A surface made mostly of small and polar residues is hard to bind: it offers little hydrophobic area to bury, and each polar group that loses its water needs another partner. The site considered here, on a CHASE domain-containing protein from Streptomycetaceae, poses this problem across a helix, a loop, a strand and a helical stretch near the C-terminus.

Target sequence: MTTQTWSVLVEIDATNVSDEAHDHVLGALSEYAVNTTTVSNGNLGVILSVTATGVAEAAQIAVALVLAAAPADLSDHPAVGVEVVTEAEQERRAMDTAR

The starting design is a 71-residue minibinder with two helices, and it has no reliably predicted position on the target.

Starting sequence: SKIERIIELLKQIKHFSKNTKRLEGELEFAIENLDIEDEYVKQNIEELYKRIKRYKKHIEKLKEELKEVLN

In silico complex, binder last:
């Protein structure tokens, strides 16, 4: 079993997240190829790349990184979901998103 | 080191620039191909615009940091 790069989406139970909070997360996690988004239910989504040996480890690392990066106004908002795919699968899904 | 920091800043600028270009392409696609009067389409266009603006702002901050390291 070898390490590989995983794309992880962490959903935080927070809506109407300020631009300042987004900027804070982007700055704190810039080395992890971070993206932030608003998922369909309005919650904050944080997408980052982590190196790990498996899906469970990738999820644990990503959740810990996101919670550590959360500014004070998000510090009491839990992670409520996590989605982990390989970087290769994320690239394949991105190619398939043509409508 | 200074060189390691420069390399890291360039990698981060490249990441956000690539994602900005992708988001701009998605915005253009939505305007050209989707029903822009649909409320879900409008909301998605607004979110794309906010993300593009946010990423451009972050790229400028990274460029300013790079300028400081080079001086």
């Amino acid at each position: 079993m070898t390490t590989q790069t995983w794309s992880v989406l962490v959903e935080i139970d927070a809506t109407n997240v300020s631009d300042e909070a987004h900027d804070h997360v982007l700055g704190a996690l810039s080395e992890y190829a971070v993206n932030t988004t608003t998922v369909s239910n309005g919650n904050l989504g944080v997408i980052l790349s982590v190196t790990a040996t498996g899906v469970a480890e990738a999820a644990q690392i990503a959740v810990a990184l996101v919670l550590a990066a959360a500014p004070a106004d998000l510090s009491d908002h839990p992670a409520v979901g996590v989605e982990v795919v390989t970087e290769a699968e994320q690239e394949r899904r991105a190619m398939d998103t043509a409508r | 080191s200074k060189i390691e920091r420069i390399i890291e800043l360039l990698k981060q600028i490249k990441h956000f620039s690539k994602n900005t270009k992708r988001l701009e392409g998605e915005l253009e696609f939505a305007i050209e191909n989707l029903d822009i009067e649909d409320e879900y389409v409008k909301q998605n266009i607004e979110e794309l615009y906010k993300r593009i603006k946010r990423y451009k702002k972050h790229i400028e901050k990274l460029k300013e940091e790079l300028k400081e390291v080079l001086n």

All structures and effects on binding described here are inferred by computation, and none has been measured. Each mutant is made from the best design so far and compared with it.

## Mutant 1: F16L and E47D

Swapping F16L into the binder's first helix and E47D into its second is predicted to diminish binding. Leucine keeps position 16 hydrophobic, and aspartate keeps the charge at 47 on a shorter side chain. Neither design docks convincingly, so contacts cannot explain the difference. The starting design stays.

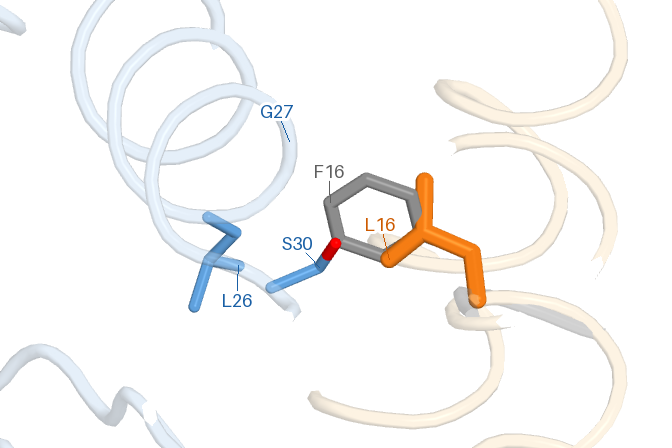
F16L near target L26, G27 and S30, with the old side chain in gray, the new one in orange and target residues in blue. Throughout, dashed lines are the polar contacts of just the one model drawn; only those that persist from model to model count as bonds in the text.

## Mutant 2: Q12H and F16Y

With Q12H and F16Y, both in the first helix, predicted affinity decreases. The swaps add an imidazole ring and a phenolic hydroxyl, but the binder still has no dependable placement from which to read their effects. Both are dropped.

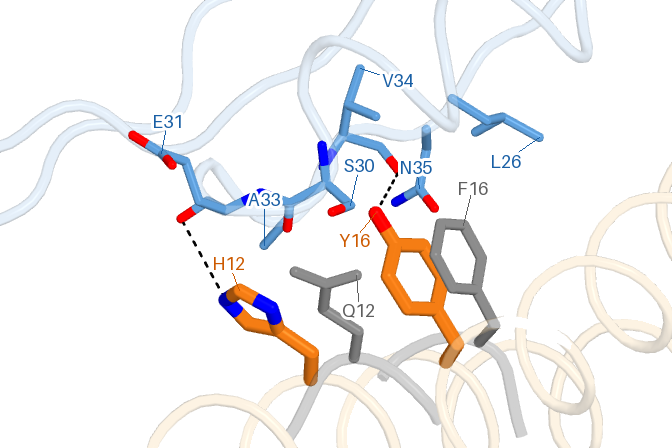
F16Y and Q12H with target L26, S30, E31, A33, V34 and N35.

## Mutant 3: H15N and R51N

H15N in the first helix and R51N in the second are predicted to boost binding greatly. The binder now takes up a defined position. Its N15 rests against target loop residues S30 and E31. Its N51 lies against target L26 and hydrogen-bonds to N35 and T36 on the target strand, including the T36 backbone.

A short amide that both donates and accepts hydrogen bonds plausibly suits this strand better than a long, charged arginine, although the paired swaps cannot be credited separately. Both are carried forward.

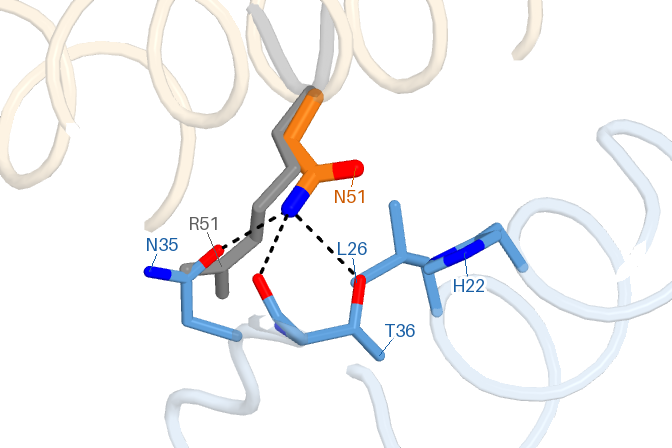
R51N with target H22, L26, N35 and T36, the old binder overlaid on the new pose.

## Mutant 4: F16N

The modelled interface improves with the single swap F16N. The phenylalanine sits against target G27 and S30, whereas the asparagine only grazes S30, and binder H58 in the second helix gains a contact with G27. The ring may be too bulky for this spot, leaving the second helix less room to settle. F16N is kept.

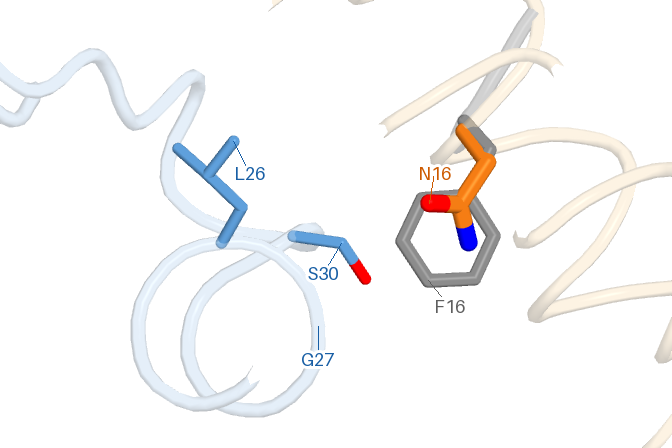
F16N beside target L26, G27 and S30.

## Mutant 5: R22N and N51R

Combining R22N in the first helix with the reversal N51R is predicted to be severely damaging. Before the swaps, binder R22 hydrogen-bonds to the backbone of target A33 and V34, and binder N51 engages the strand. Afterwards the binder cannot be placed with confidence. This fits the idea that arginine is a poor match at position 51, though R22N may contribute. Neither swap is retained.

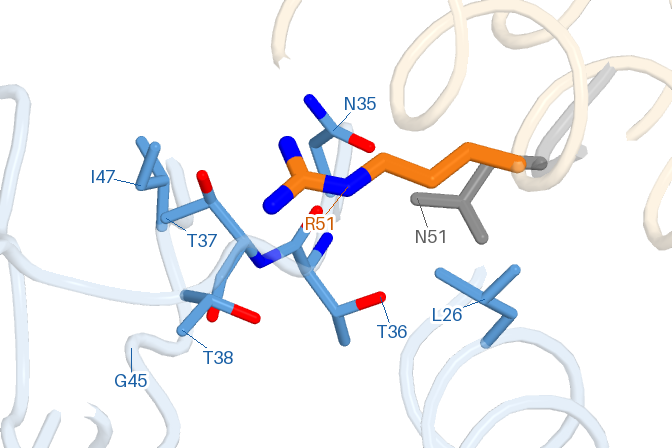
N51R overlaid on the earlier pose, with target L26, N35, T36, T37, T38, G45 and I47.

## Mutant 6: R22H

On its own, R22H is predicted to be tolerated, with essentially no change in affinity. The histidine gives up arginine's bonds to the target loop and finds no lasting contact. Binder H58 trades target G27 for L26 and a hydrogen bond to D23, while binder L34 loses touch with target A98. Either the arginine's bonds add little or the rearrangement offsets their loss. With no clear gain, the best design so far keeps R22.

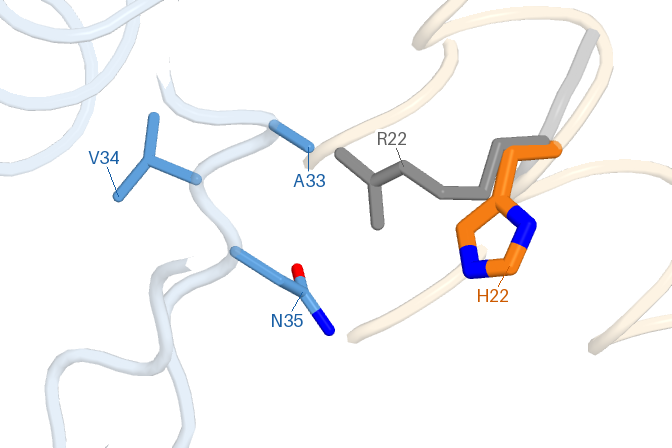
R22H next to target A33, V34 and N35.

## Mutant 7: N15H and N33Y

Predicted affinity increases when N15H restores the original histidine and N33Y places a tyrosine at the end of the first helix. The contacts do not explain why: binder position 15 lies against target S30 and E31 either way, and position 33 only brushes target A98 before and after.

Both swaps are carried forward. Since the binder stays docked with H15 back in place, R51N looks the likelier source of the gain in mutant 3.

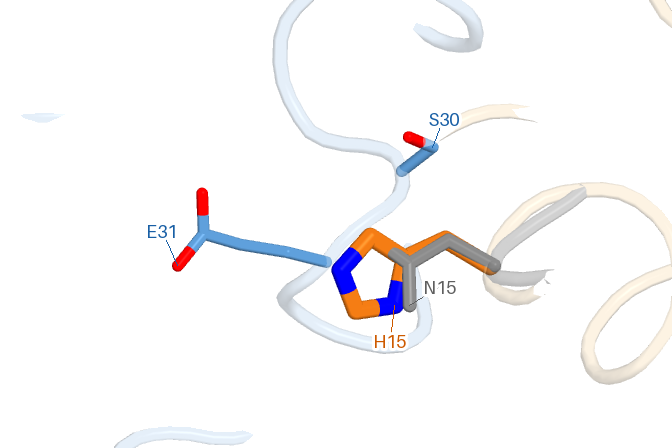
N15H with target S30 and E31.

## Mutant 8: R54W

The modelled interface deteriorates sharply with R54W in the second helix. Arginine forms a salt bridge with target D19 and lies along H22, D23 and L26 of the target helix. Tryptophan has no charge to offer D19 and instead meets D23, L26, G27 and S30.

The whole binder shifts, separating its H15 from target S30, its L34 from target A98 and its Q43 from the backbone of target T38. Accommodating the large ring appears to cost contacts across the interface, and R54 stays.

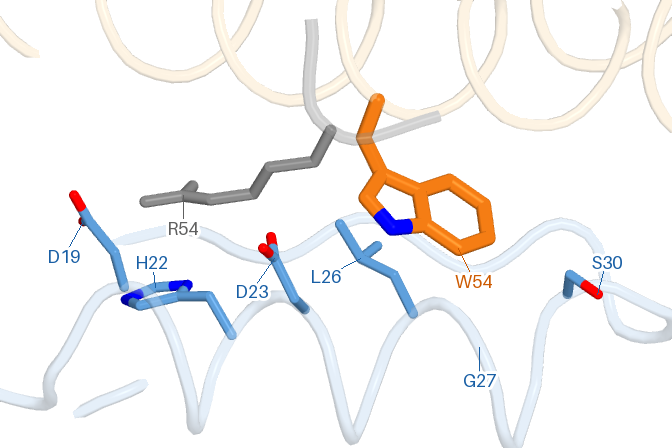
R54W among target D19, H22, D23, L26, G27 and S30.

## Mutant 9: H15E

H15E is predicted to diminish binding. Histidine contacts both S30 and E31 on the target loop, while glutamate keeps only E31, where the like charges probably repel. A new salt bridge between binder K57 and target D23 does not make up the difference, so H15 is retained.

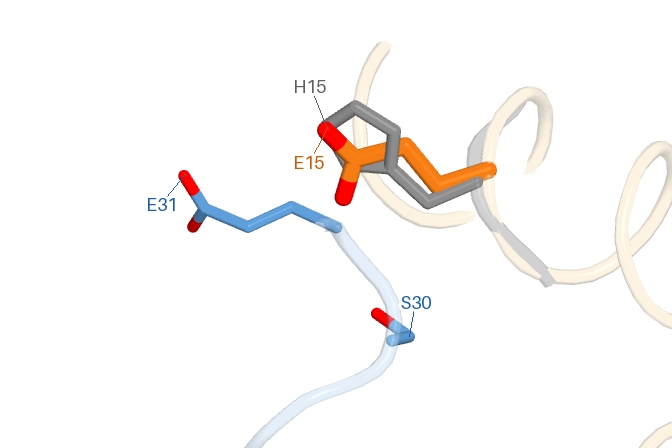
H15E beside target S30 and E31.

## Mutant 10: Q43A and H58Q

With Q43A and H58Q, both in the second helix, predicted affinity decreases steeply. Alanine cannot make the hydrogen bond that binder Q43 forms with the backbone of target T38. Binder H58 rests on target D23 and bonds to its backbone, whereas glutamine only skims D23, L26 and G27.

Binder K57 again gains a salt bridge with D23, but the helix seems to lose its hold at both ends of its contact surface. The cost cannot be divided between the swaps, and both are discarded.

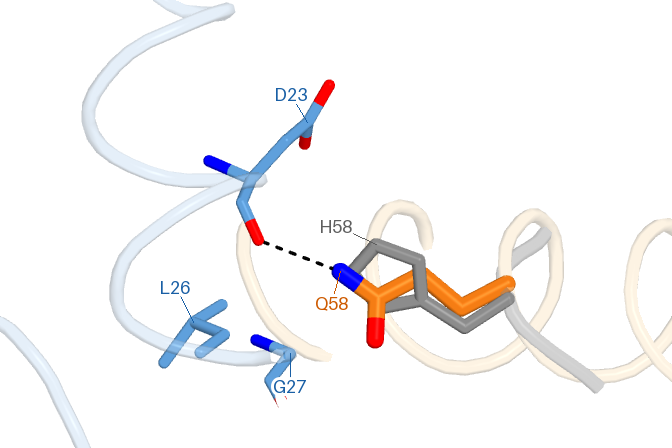
H58Q with target D23, L26 and G27.

## Mutant 11: N19D and R22K

The first-helix swaps N19D and R22K are predicted to be highly damaging. In the best design so far, binder N19 hydrogen-bonds to the backbone of target S30, and binder R22 to that of A33 and V34. The mutant has no well-defined docking.

Aspartate lacks asparagine's hydrogen-bond donor and brings negative charge toward an acidic surface. Given that position 22 accepts histidine, N19D is the stronger suspect, but it is not tested alone. Neither swap is kept.

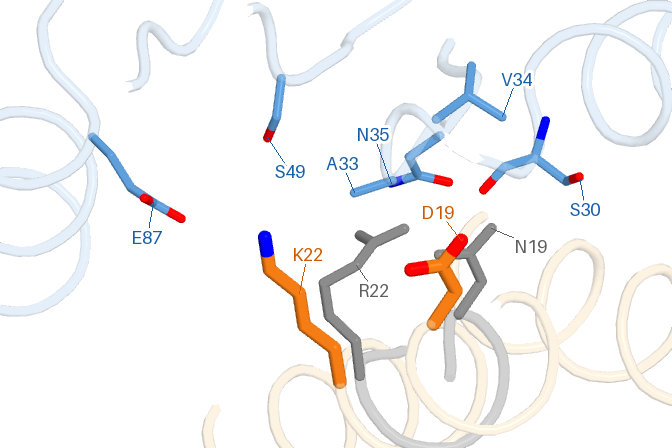
N19D and R22K with target S30, A33, V34, N35, S49 and E87.

## Mutant 12: L23P

Placing proline in the first helix through L23P is predicted to diminish binding drastically. Leucine sits against target N35, and with proline the binder no longer has a trustworthy position. Proline lacks the backbone NH needed for helical hydrogen bonding, so the cause may be a distorted helix as much as a lost contact. L23 stays.

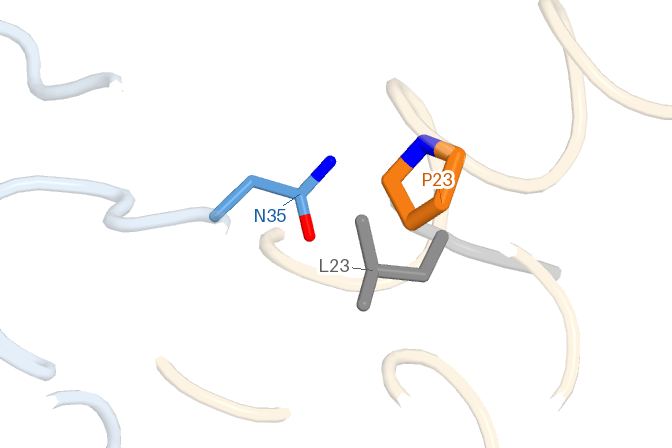
L23P next to target N35.

## Mutant 13: N16Y and R54N

When N16Y and R54N are made together, the modelled interface deteriorates badly. Binder N16 has only a glancing contact with target S30, while binder R54 pairs with target D19 and lies along the target helix. No reliable arrangement remains in the mutant. Asparagine has neither arginine's reach nor its charge, and tyrosine returns a ring to position 16, so either swap could contribute. Both are dropped.

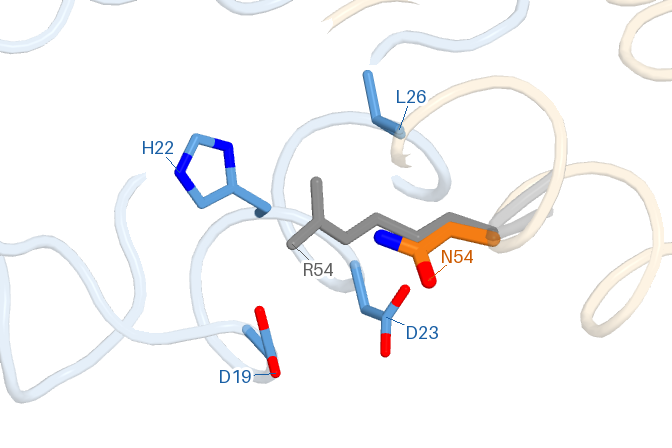
R54N overlaid on the earlier pose, with target D19, H22, D23 and L26.

## Mutant 14: R54T

Predicted affinity decreases with R54T. Threonine still touches target D23 and L26 but loses H22 and the salt bridge to D19, and binder H58 loses its bond to the D23 backbone. Binder K50 and K57 form salt bridges with target D19 and D23, respectively. These lysines may soften the loss, but they apparently cannot replace an arginine that supplies charge and surface contact together. R54 is retained.

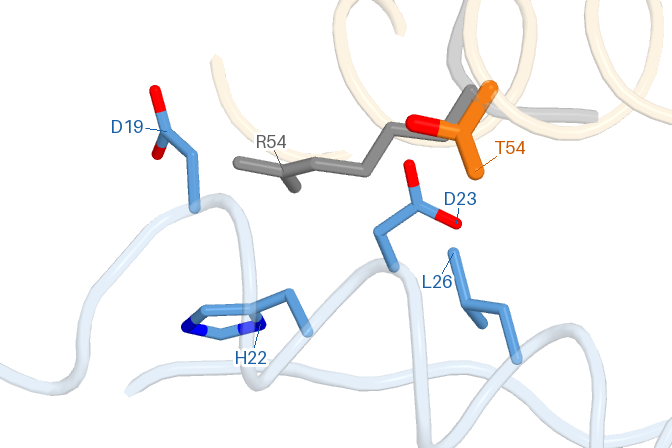
R54T with target D19, H22, D23 and L26.

## Mutant 15: H15N and N51Q

Pairing H15N with N51Q is predicted to be very damaging. Beforehand, binder H15 meets the target loop and binder N51 bonds to target N35 and T36. Afterwards the binder's placement is uncertain. Earlier designs dock with N15, which points toward N51Q: glutamine has the same amide, but its extra methylene may carry that group past its partners. Neither swap goes forward.

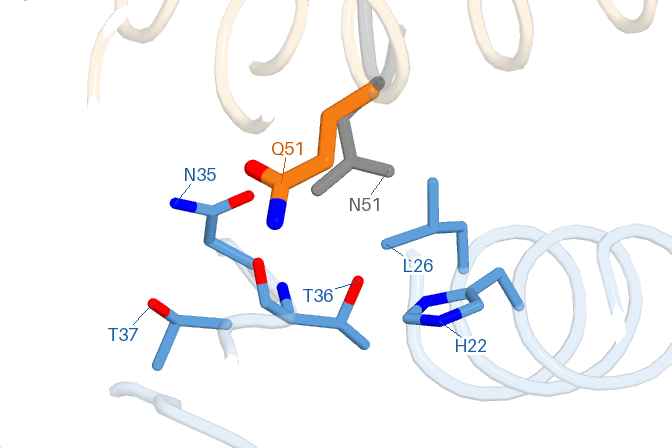
N51Q overlaid on the earlier pose, with target H22, L26, N35, T36 and T37.

## Mutant 16: Q43Y and N51L

Q43Y and N51L together are predicted to diminish binding greatly. Both replace amides that hydrogen-bond to the target strand, binder Q43 at T38 and binder N51 at N35 and T36, and the mutant finds no convincing position. Leucine is close to asparagine in size but would cover polar groups without bonding to them, while tyrosine may be too large at 43. Their effects are not separated, and both are discarded.

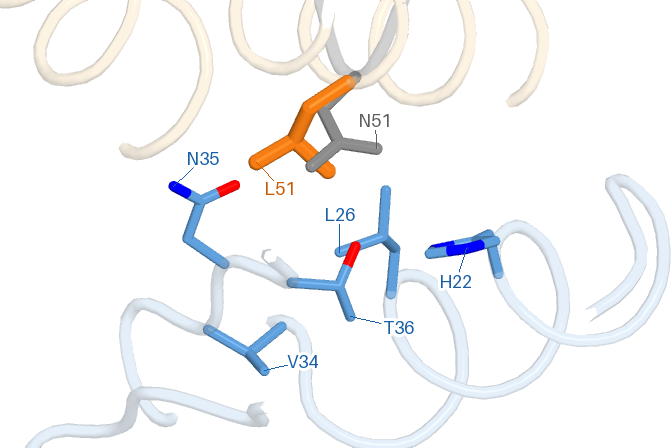
N51L overlaid on the earlier pose, with target H22, L26, V34, N35 and T36.

## The resulting design

The best design overall is mutant 7, which differs from the start by F16N, N33Y and R51N. Its interface is confidently modelled, and its predicted binding is far better than that of the starting design.

Final sequence: SKIERIIELLKQIKHNSKNTKRLEGELEFAIEYLDIEDEYVKQNIEELYKNIKRYKKHIEKLKEELKEVLN

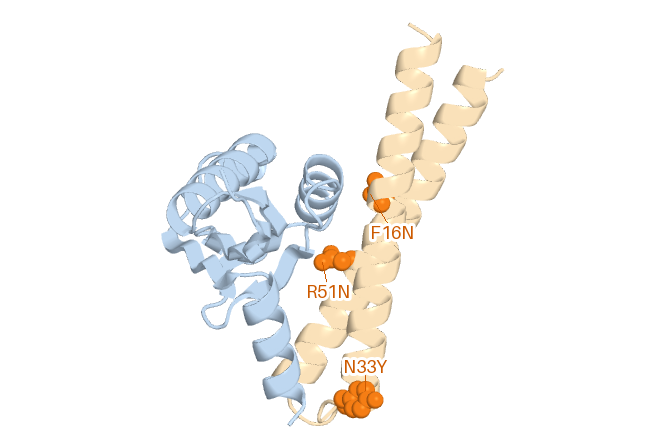
The final complex, with the target in pale blue, the binder in pale orange and the side chains that differ from the start as orange spheres.

## What this target wants

The predictions favor a second helix that links the target's strand and helix through polar side chains of suitable length. Asparagine at binder position 51 appears central, bonding to target N35 and T36, while binder Q43 and E47 continue the network toward target T38. Arginine is preferred at binder position 54, where it pairs with target D19 and lies along the helix. Beside it, binder Y55 covers target L26 and bonds to the V34 backbone, and binder H58 bonds to the backbone of target D23.

On the first helix, the favored design has histidine at 15, a small polar residue at 16, an amide at 19 for the backbone of target S30, and leucine at 23 against target N35. Position 22 accepts arginine or histidine. Binder F29 and L34 add hydrophobic contact around target M95, T97 and A98, although they, like Y55, are never varied.

The predictions argue against negative charge at binder position 15, phenylalanine at 16, proline at 23, and tryptophan or threonine at 54. Paired swaps also caution, less directly, against aspartate at 19, against removing Q43 and H58 together, and against arginine, glutamine or leucine at 51.